The target is PxpB, a 5-oxoprolinase subunit from Chloroflexota.

Target sequence: MTILPESTDQSDSYPQITDIGDSALMVLLGEGVSPLTNSVVHTMVREIQELGWPGIREVVPVYSSFVVHYDPLILSPSALTTLIQNIHGSVSSENTAADRRVILPTIYGGDFGPDLHSVGELTGCSVEEIVNIHSGTDYLVYALGFSPGFPYLGDLDQRLHCPRLDSPRVEVPAGSVAIAETQTGVYPVPSPGGWRLIGRTPVSLFDPLQDAPALLKPGDRLRFMPIESEDDYREIENKCNTGEYEAEVIYL

Starting minibinder: DREERIVEGILFAFGLPDYEAEYKFEGDIIYLYIPLEDKPDYYLKIIVRFKNGYFKLISAEEVKKQ

Computed backbone of the complex, before any changes:
Amino acid sequence: MTILPESTDQSDSYPQITDIGDSALMVLLGEGVSPLTNSVVHTMVREIQELGWPGIREVVPVYSSFVVHYDPLILSPSALTTLIQNIHGSVSSENTAADRRVILPTIYGGDFGPDLHSVGELTGCSVEEIVNIHSGTDYLVYALGFSPGFPYLGDLDQRLHCPRLDSPRVEVPAGSVAIAETQTGVYPVPSPGGWRLIGRTPVSLFDPLQDAPALLKPGDRLRFMPIESEDDYREIENKCNTGEYEAEVIYL
Amino acid sequence: DREERIVEGILFAFGLPDYEAEYKFEGDIIYLYIPLEDKPDYYLKIIVRFKNGYFKLISAEEVKKQ
């Protein structure tokens, strides 16, 4: 049984990424005048700007394209091209059905989310409202960042926007679920950090001993699922430690 | 300033608050010293490797100001 091997015609042609001199890439997303293409341009420009990726100097939208100015001594054009292609795939998934949704069990508050109460004070939301808003959204994974497995997620609900901590922590525990400014995220490994910690997942986001070390990949939808007790957290943690836990992944 | 932009990106990526970090570059290794408001005699010292847009944390610890 021979399946037609042909790739799709128009989607396979974009993005078209070309060098402009030694320090800029032109990213073309379509031909002619298309409001849908223009919407993707502006979404991509915003998401790239929000990453704060070292080496990117400026991102300039046009109508069906945008230009990324970068410092080639910091960021190679091949690495930048890969980043752009990954973001395009993720943004395109936002406009169509996502490949998969990953469910991330999360305990909120207490010792697991020491800043949850202060986020409530800053935003005017009750703890219950914060949990419901935060866990009630599918977050698009735009990219995996500088640290292995650290997901860059889509926009946090505006009601939860608040500044990062005045004094960062020397060590944020692995699995810590956090917010800052317009973003939410999960620390995959212990690291210093200044985001406000609202919860923690016992699920490993990065295990270098696995064939696929990172749990999440660009294009995924991440959904936080509140768990209500430390006993449940410890049970899942134990299953992760013994290799018995499988993350709930819903193919869409 | 290229080094300043790299350091700003690292601070952003770690979610670190708005204040000036002292820093030193030694090849691909970057030493960052971030003031601690609640421990004025100390820095948060962070050592990272930075190459081609990637950071890898080497260490983080509180250190006493000299």

All structures and binding effects here are computational predictions, untested by experiment.

## Mutant 1: G9E+L36I

G9E+L36I behaved as an improved binder in the predictions. The starting design had no reliable placement on the target, but now E9, in the binder's first helix, rested against target F146. Loop residue I36 made no lasting contact, which suggests, without proving, that E9 mattered more. This became the parent sequence.

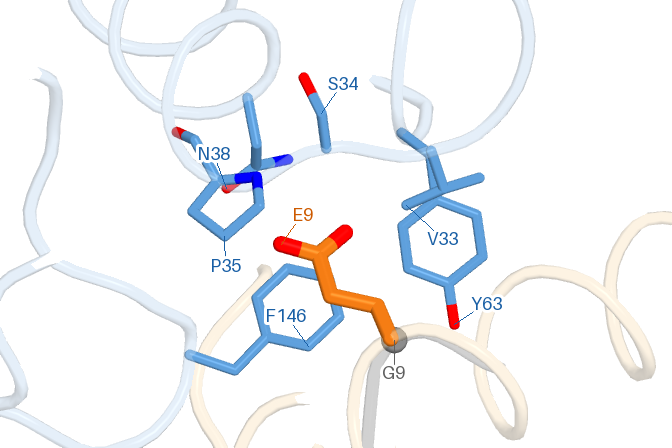
G9E near target N38, Y63 and F146, with the old binder overlaid on the new pose (old side chain gray, new orange, target blue). These views use one predicted model apiece and draw its polar contacts as dashes; only those that persist from model to model count as bonds in the text.

## Mutant 2: R2F+I6K+Y54T+A60V

With R2F+I6K+Y54T+A60V, predicted binding was far worse, and the pose became uncertain. In the parent, R2 had no stable contact, I6 and Y54 only grazed the target around F146, and A60 sat against target P192. Those modest contacts don't explain so large a drop.

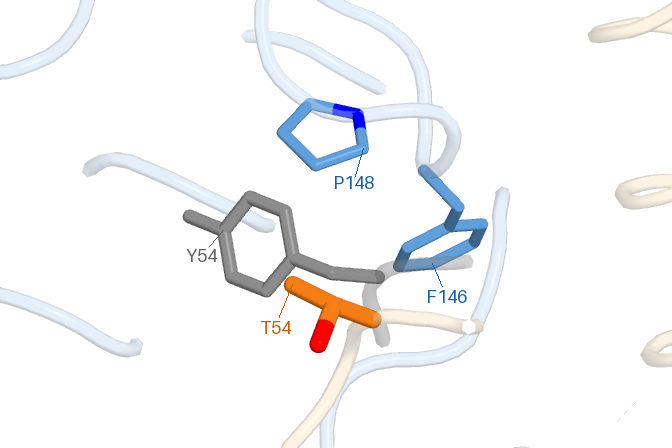
Y54T beside target F146 and P148.

## Mutant 3: F12M+F50N

F12M+F50N left the modelled binder about as sticky as before. Helix residue M12 kept phenylalanine's contact with target Y152, added a backbone hydrogen bond to it and reached target Y63. Strand residue N50 traded packing on target F146 for a hydrogen bond to the backbone of target I20.

The pose shifted, giving binder R5 a salt bridge to target E31 but pulling binder F14 off target Y187, S191 and P192. Gains and losses apparently cancelled, and the parent stayed.

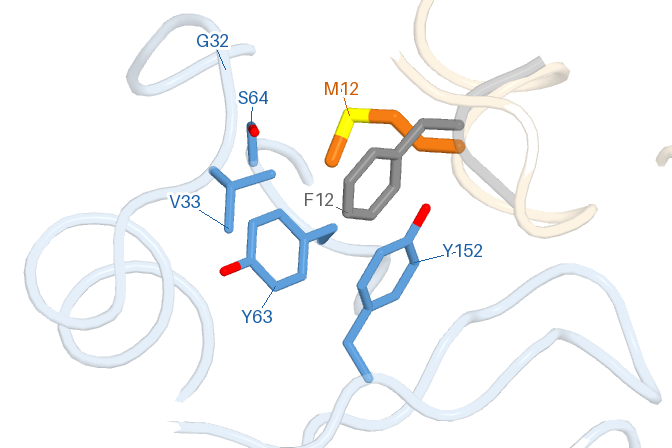
F12M near target Y63 and Y152, with the old binder overlaid on the new pose.

## Mutant 4: E9L+L16N

E9L+L16N seemed to diminish predicted affinity sharply, leaving no dependable pose. Loop residue L16 had packed against target P168 while its backbone hydrogen-bonded to target R164. Polar asparagine may suit that proline ring poorly, though replacing E9 beside target F146 could also have hurt.

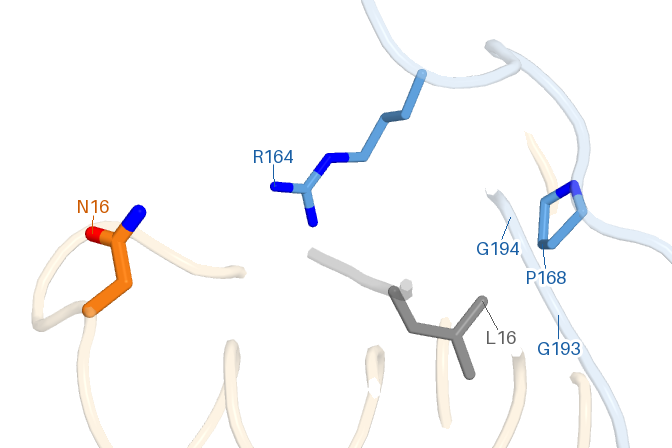
L16N near target R164 and P168, overlaid on the parent's pose.

## Mutant 5: L16I+I46K

Grafting L16I+I46K onto the parent greatly loosened its predicted grip, and the placement became unclear. Isoleucine kept position 16 greasy but branched closer to the backbone, perhaps fitting target P168 less well. Lysine put a charge where strand residue I46 had made nonpolar contact with target P192. Either could be responsible.

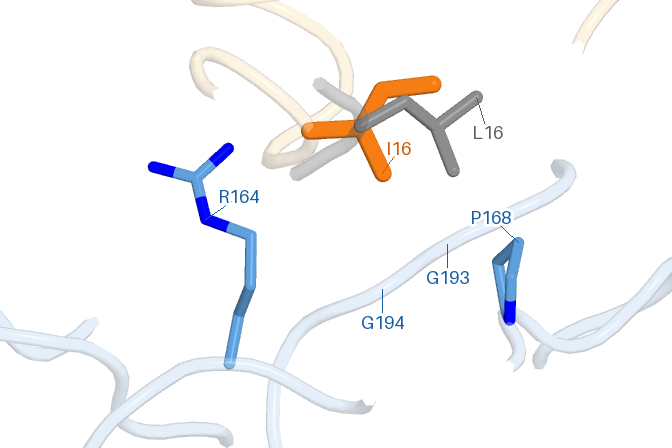
L16I near target R164 and P168, overlaid on the parent's pose.

## Mutant 6: L57P+E61H

L57P+E61H was predicted to be a compromised binder, without a settled pose. In the binder's fourth strand, L57 had lain against target S191 and P192, while E61 only brushed target V170. Proline lacks the backbone NH used in strand pairing, so it may have disturbed both fold and contact.

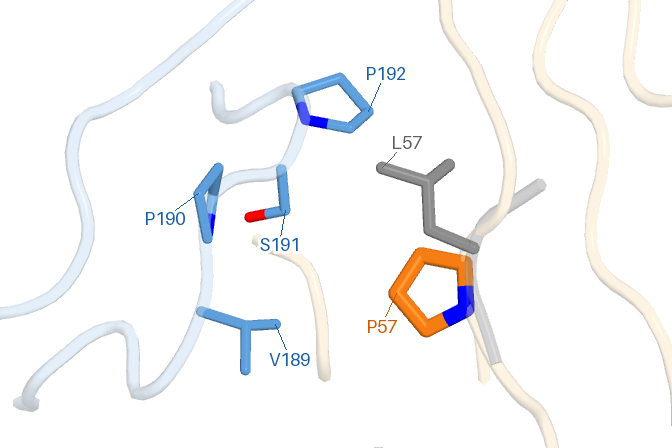
L57P beside target S191 and P192, overlaid on the parent's pose.

## Mutant 7: L16F+F55Y

For L16F+F55Y, the prediction was weaker binding and an uncertain pose. Both changes added bulk at existing contacts: a ring where L16 met target P168, and a hydroxyl where strand residue F55 met target F146 and S147. One or both sites may have had little room to spare.

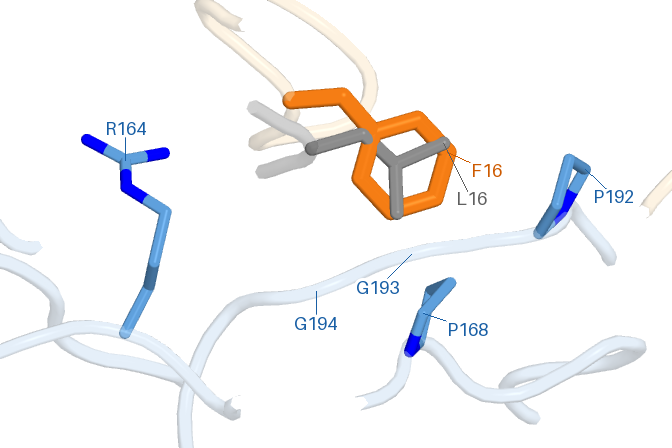
L16F among target R164, P168 and P192.

## Mutant 8: R5M+E9I+F50R+F55M

R5M+E9I+F50R+F55M made the binder less sticky in the model, with no clear docking position. R5 had lacked a steady contact, but E9, F50 and F55 had all leaned on target F146. Replacing them together, including both aromatic rings, plausibly dismantled the packing around it.

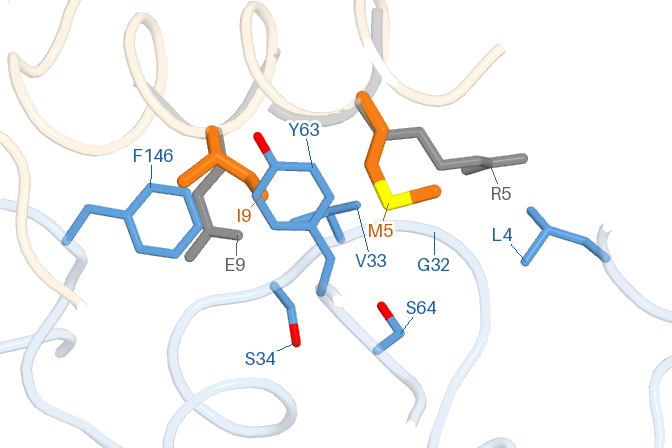
E9I and R5M near target V33, Y63 and F146, overlaid on the parent's pose.

## Mutant 9: E9V+F14M

E9V+F14M appeared to cut computed affinity steeply, and no trustworthy pose emerged. Helix residue F14 had covered target S191 and P192, with backbone hydrogen bonds to target Y187 and G194. Flexible methionine may have supported this arrangement less well, while short valine may have missed E9's contact with target F146.

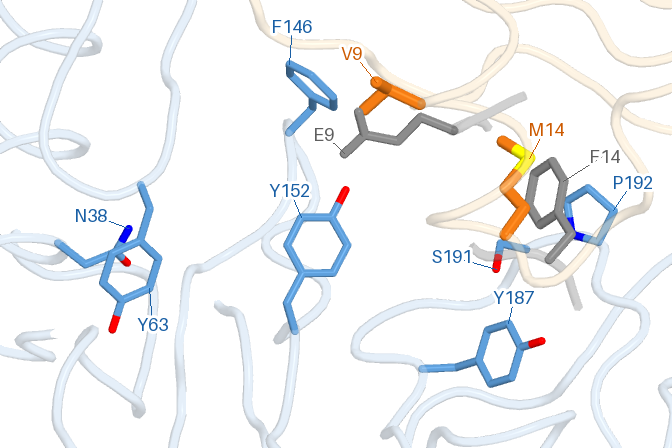
F14M and E9V near target F146, Y187, S191 and P192.

## Mutant 10: G15H+L16D

Adding G15H+L16D weakened the predicted grip severely and left the pose unresolved. G15 had formed a backbone-to-backbone hydrogen bond with target G194, which histidine might have disrupted. Aspartate put a charge where L16 had met target P168. Every replacement of L16 had accompanied a decline, though none was tested alone.

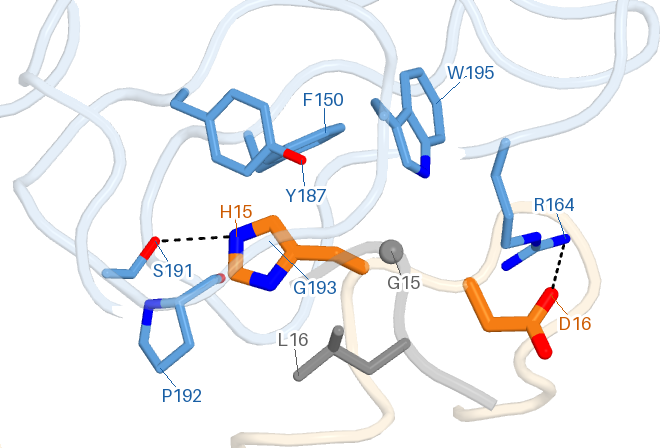
G15H and L16D near target F150, R164 and W195.

## Mutant 11: R5I+F50Y

R5I+F50Y came out as a poorer binder in the predictions, with its placement in doubt. R5 had no regular partner, and F50 had packed on target F146. Since asparagine had been tolerated at position 50 in a shifted pose, these contacts offer no simple explanation.

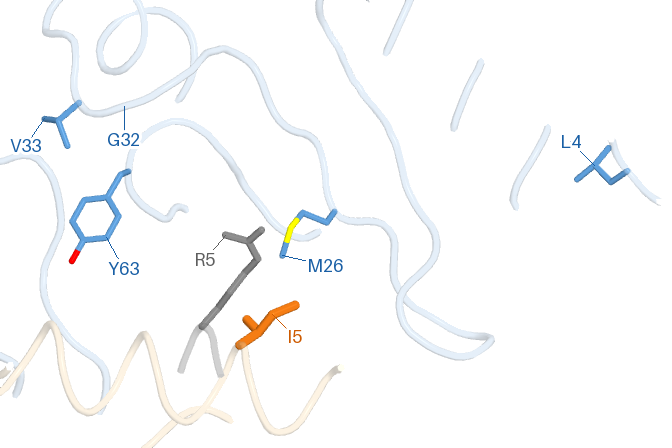
R5I near target L4, V33 and Y63.

## Mutant 12: E8K+G15Q+P17L+D18E

With E8K+G15Q+P17L+D18E, the binder was predicted to bind better. Q15 gave up glycine's backbone bond to target G194, but packed against target F150 and W195 and hydrogen-bonded to target Y152. K8 and L17, previously making little or no contact, both met target Y63. E18, one carbon longer than the unengaged aspartate, formed a salt bridge with target R164.

The pose shifted too. Binder E9 left target F146 and hydrogen-bonded to target N38, H42 and the Y63 backbone, while binder F12 and F14 lost their links to target Y152 and Y187, respectively. No single change can take the credit, and all were carried forward.

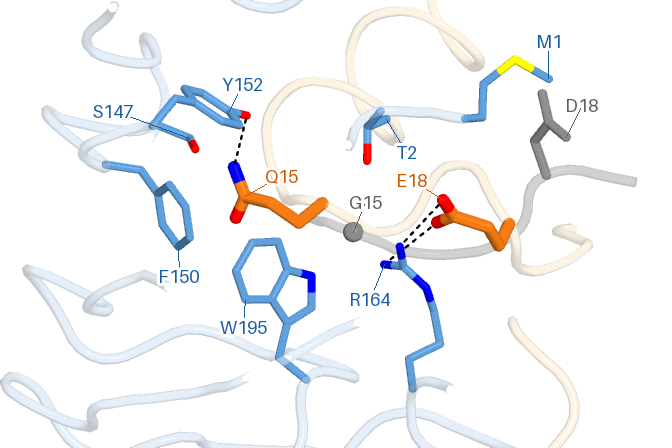
G15Q and D18E near target F150, Y152, R164 and W195, with the old binder overlaid on the new pose.

## Mutant 13: I6L+Y19L

I6L+Y19L rendered the modelled binder far less sticky, and its pose could no longer be trusted. Loop residue Y19 had nestled among target R164, S167, P168 and G194, hydrogen-bonding to the backbones of target L165 and G194. Leucine offers neither ring nor hydroxyl, making it the likelier culprit, although I6 had also touched target V60.

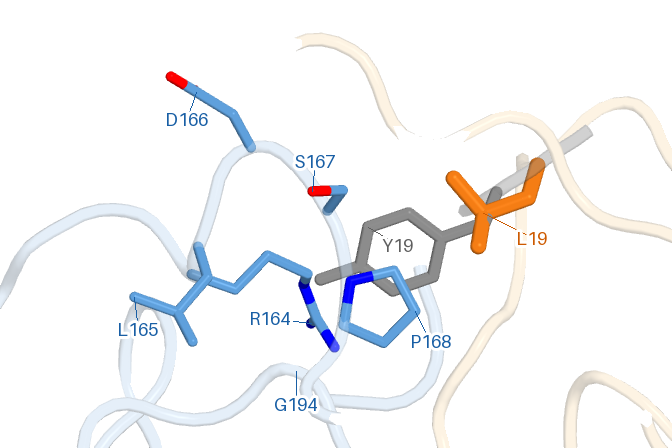
Y19L beside target R164 through P168 and G194, overlaid on the parent's pose.

## Mutant 14: R5L+A60S

R5L+A60S seemed to enhance predicted affinity. L5 packed on target V62 as arginine had, offering that nonpolar residue an uncharged partner. S60 kept alanine's contact with target P192 and added a hydrogen bond to the backbone of target V170. Either may have helped, and both joined the parent sequence.

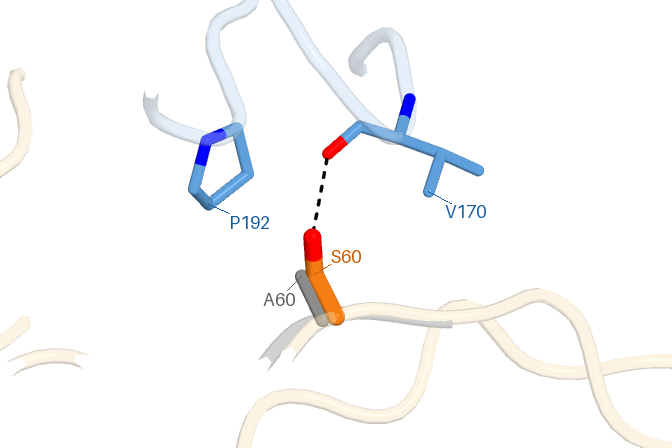
A60S beside target V170 and P192.

## Mutant 15: A13G+I36L

Introducing A13G+I36L improved the predicted grip. A13 had only skimmed target S147, whereas G13 made a backbone hydrogen bond to it, perhaps because losing the methyl allowed a closer approach. The restored L36 lightly touched target P168 as well as S167. Binder E9 regained target F146, and binder F12 and L44 picked up target Y63 and P192, respectively. This became the parent.

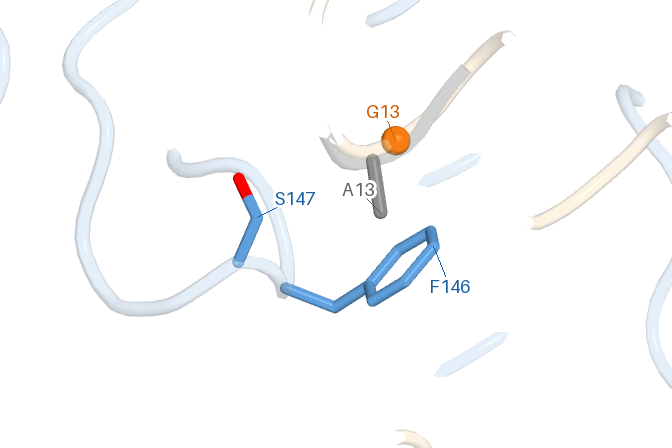
A13G beside target F146 and S147.

## Mutant 16: F12P+E37D

F12P+E37D behaved as a much weaker binder in the model. F12 had spanned target V33, P35, N38 and Y63, but proline reached only Y63 and may have distorted the helix. Binder K8 lost target Y63, and binder E9 lost target N38 and F146.

Loop residue D37 escaped glutamate's like-charge contact with target D166 and made a backbone hydrogen bond to target S167, but binder E18 now sat near negative target E181. The parent was kept.

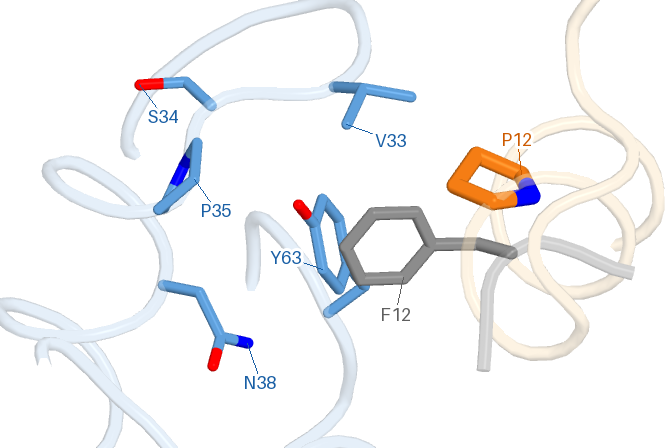
F12P near target V33, P35, N38 and Y63.

## What PxpB wants from a binder

Mutant 15 was the best design, with a confidently modelled interface and far better predicted binding than the start.

Final sequence: DREELIVKEILFGFQLLEYEAEYKFEGDIIYLYIPLEDKPDYYLKIIVRFKNGYFKLISSEEVKKQ

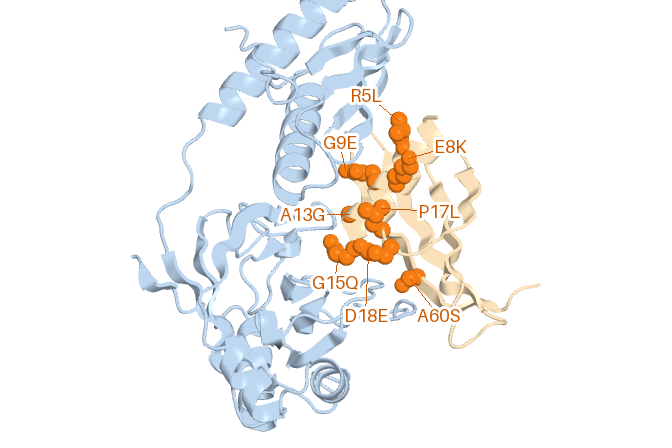
The final complex, with the target pale blue, the binder pale orange and side chains that differ from the start as orange spheres.

In the binder's first helix, the predictions favor glutamate at 9 to hydrogen-bond with target N38 and H42, a large hydrophobic residue at 12 near target Y63, and glycine at 13 against target S147. Binder L5 covers target V62, and binder R2 pairs with target E58.

In the following loop, they favor glutamine at 15 by target F150, Y152 and W195, leucines at 16 and 17 on target P168 and Y63, respectively, an acid at 18 for target R164, and tyrosine at 19 for both packing and hydrogen bonding.

On the strands, they favor nonpolar L44, I46 and L57 around target P192, with a small hydroxyl at 60 reaching the backbone of target V170. Binder F50 and F55 supply aromatic packing around target P61.

The predictions argue against proline at 12 or 57, a charge at 46, and replacing E9, L16 or Y19. Because changes always came in groups, these preferences remain inferences.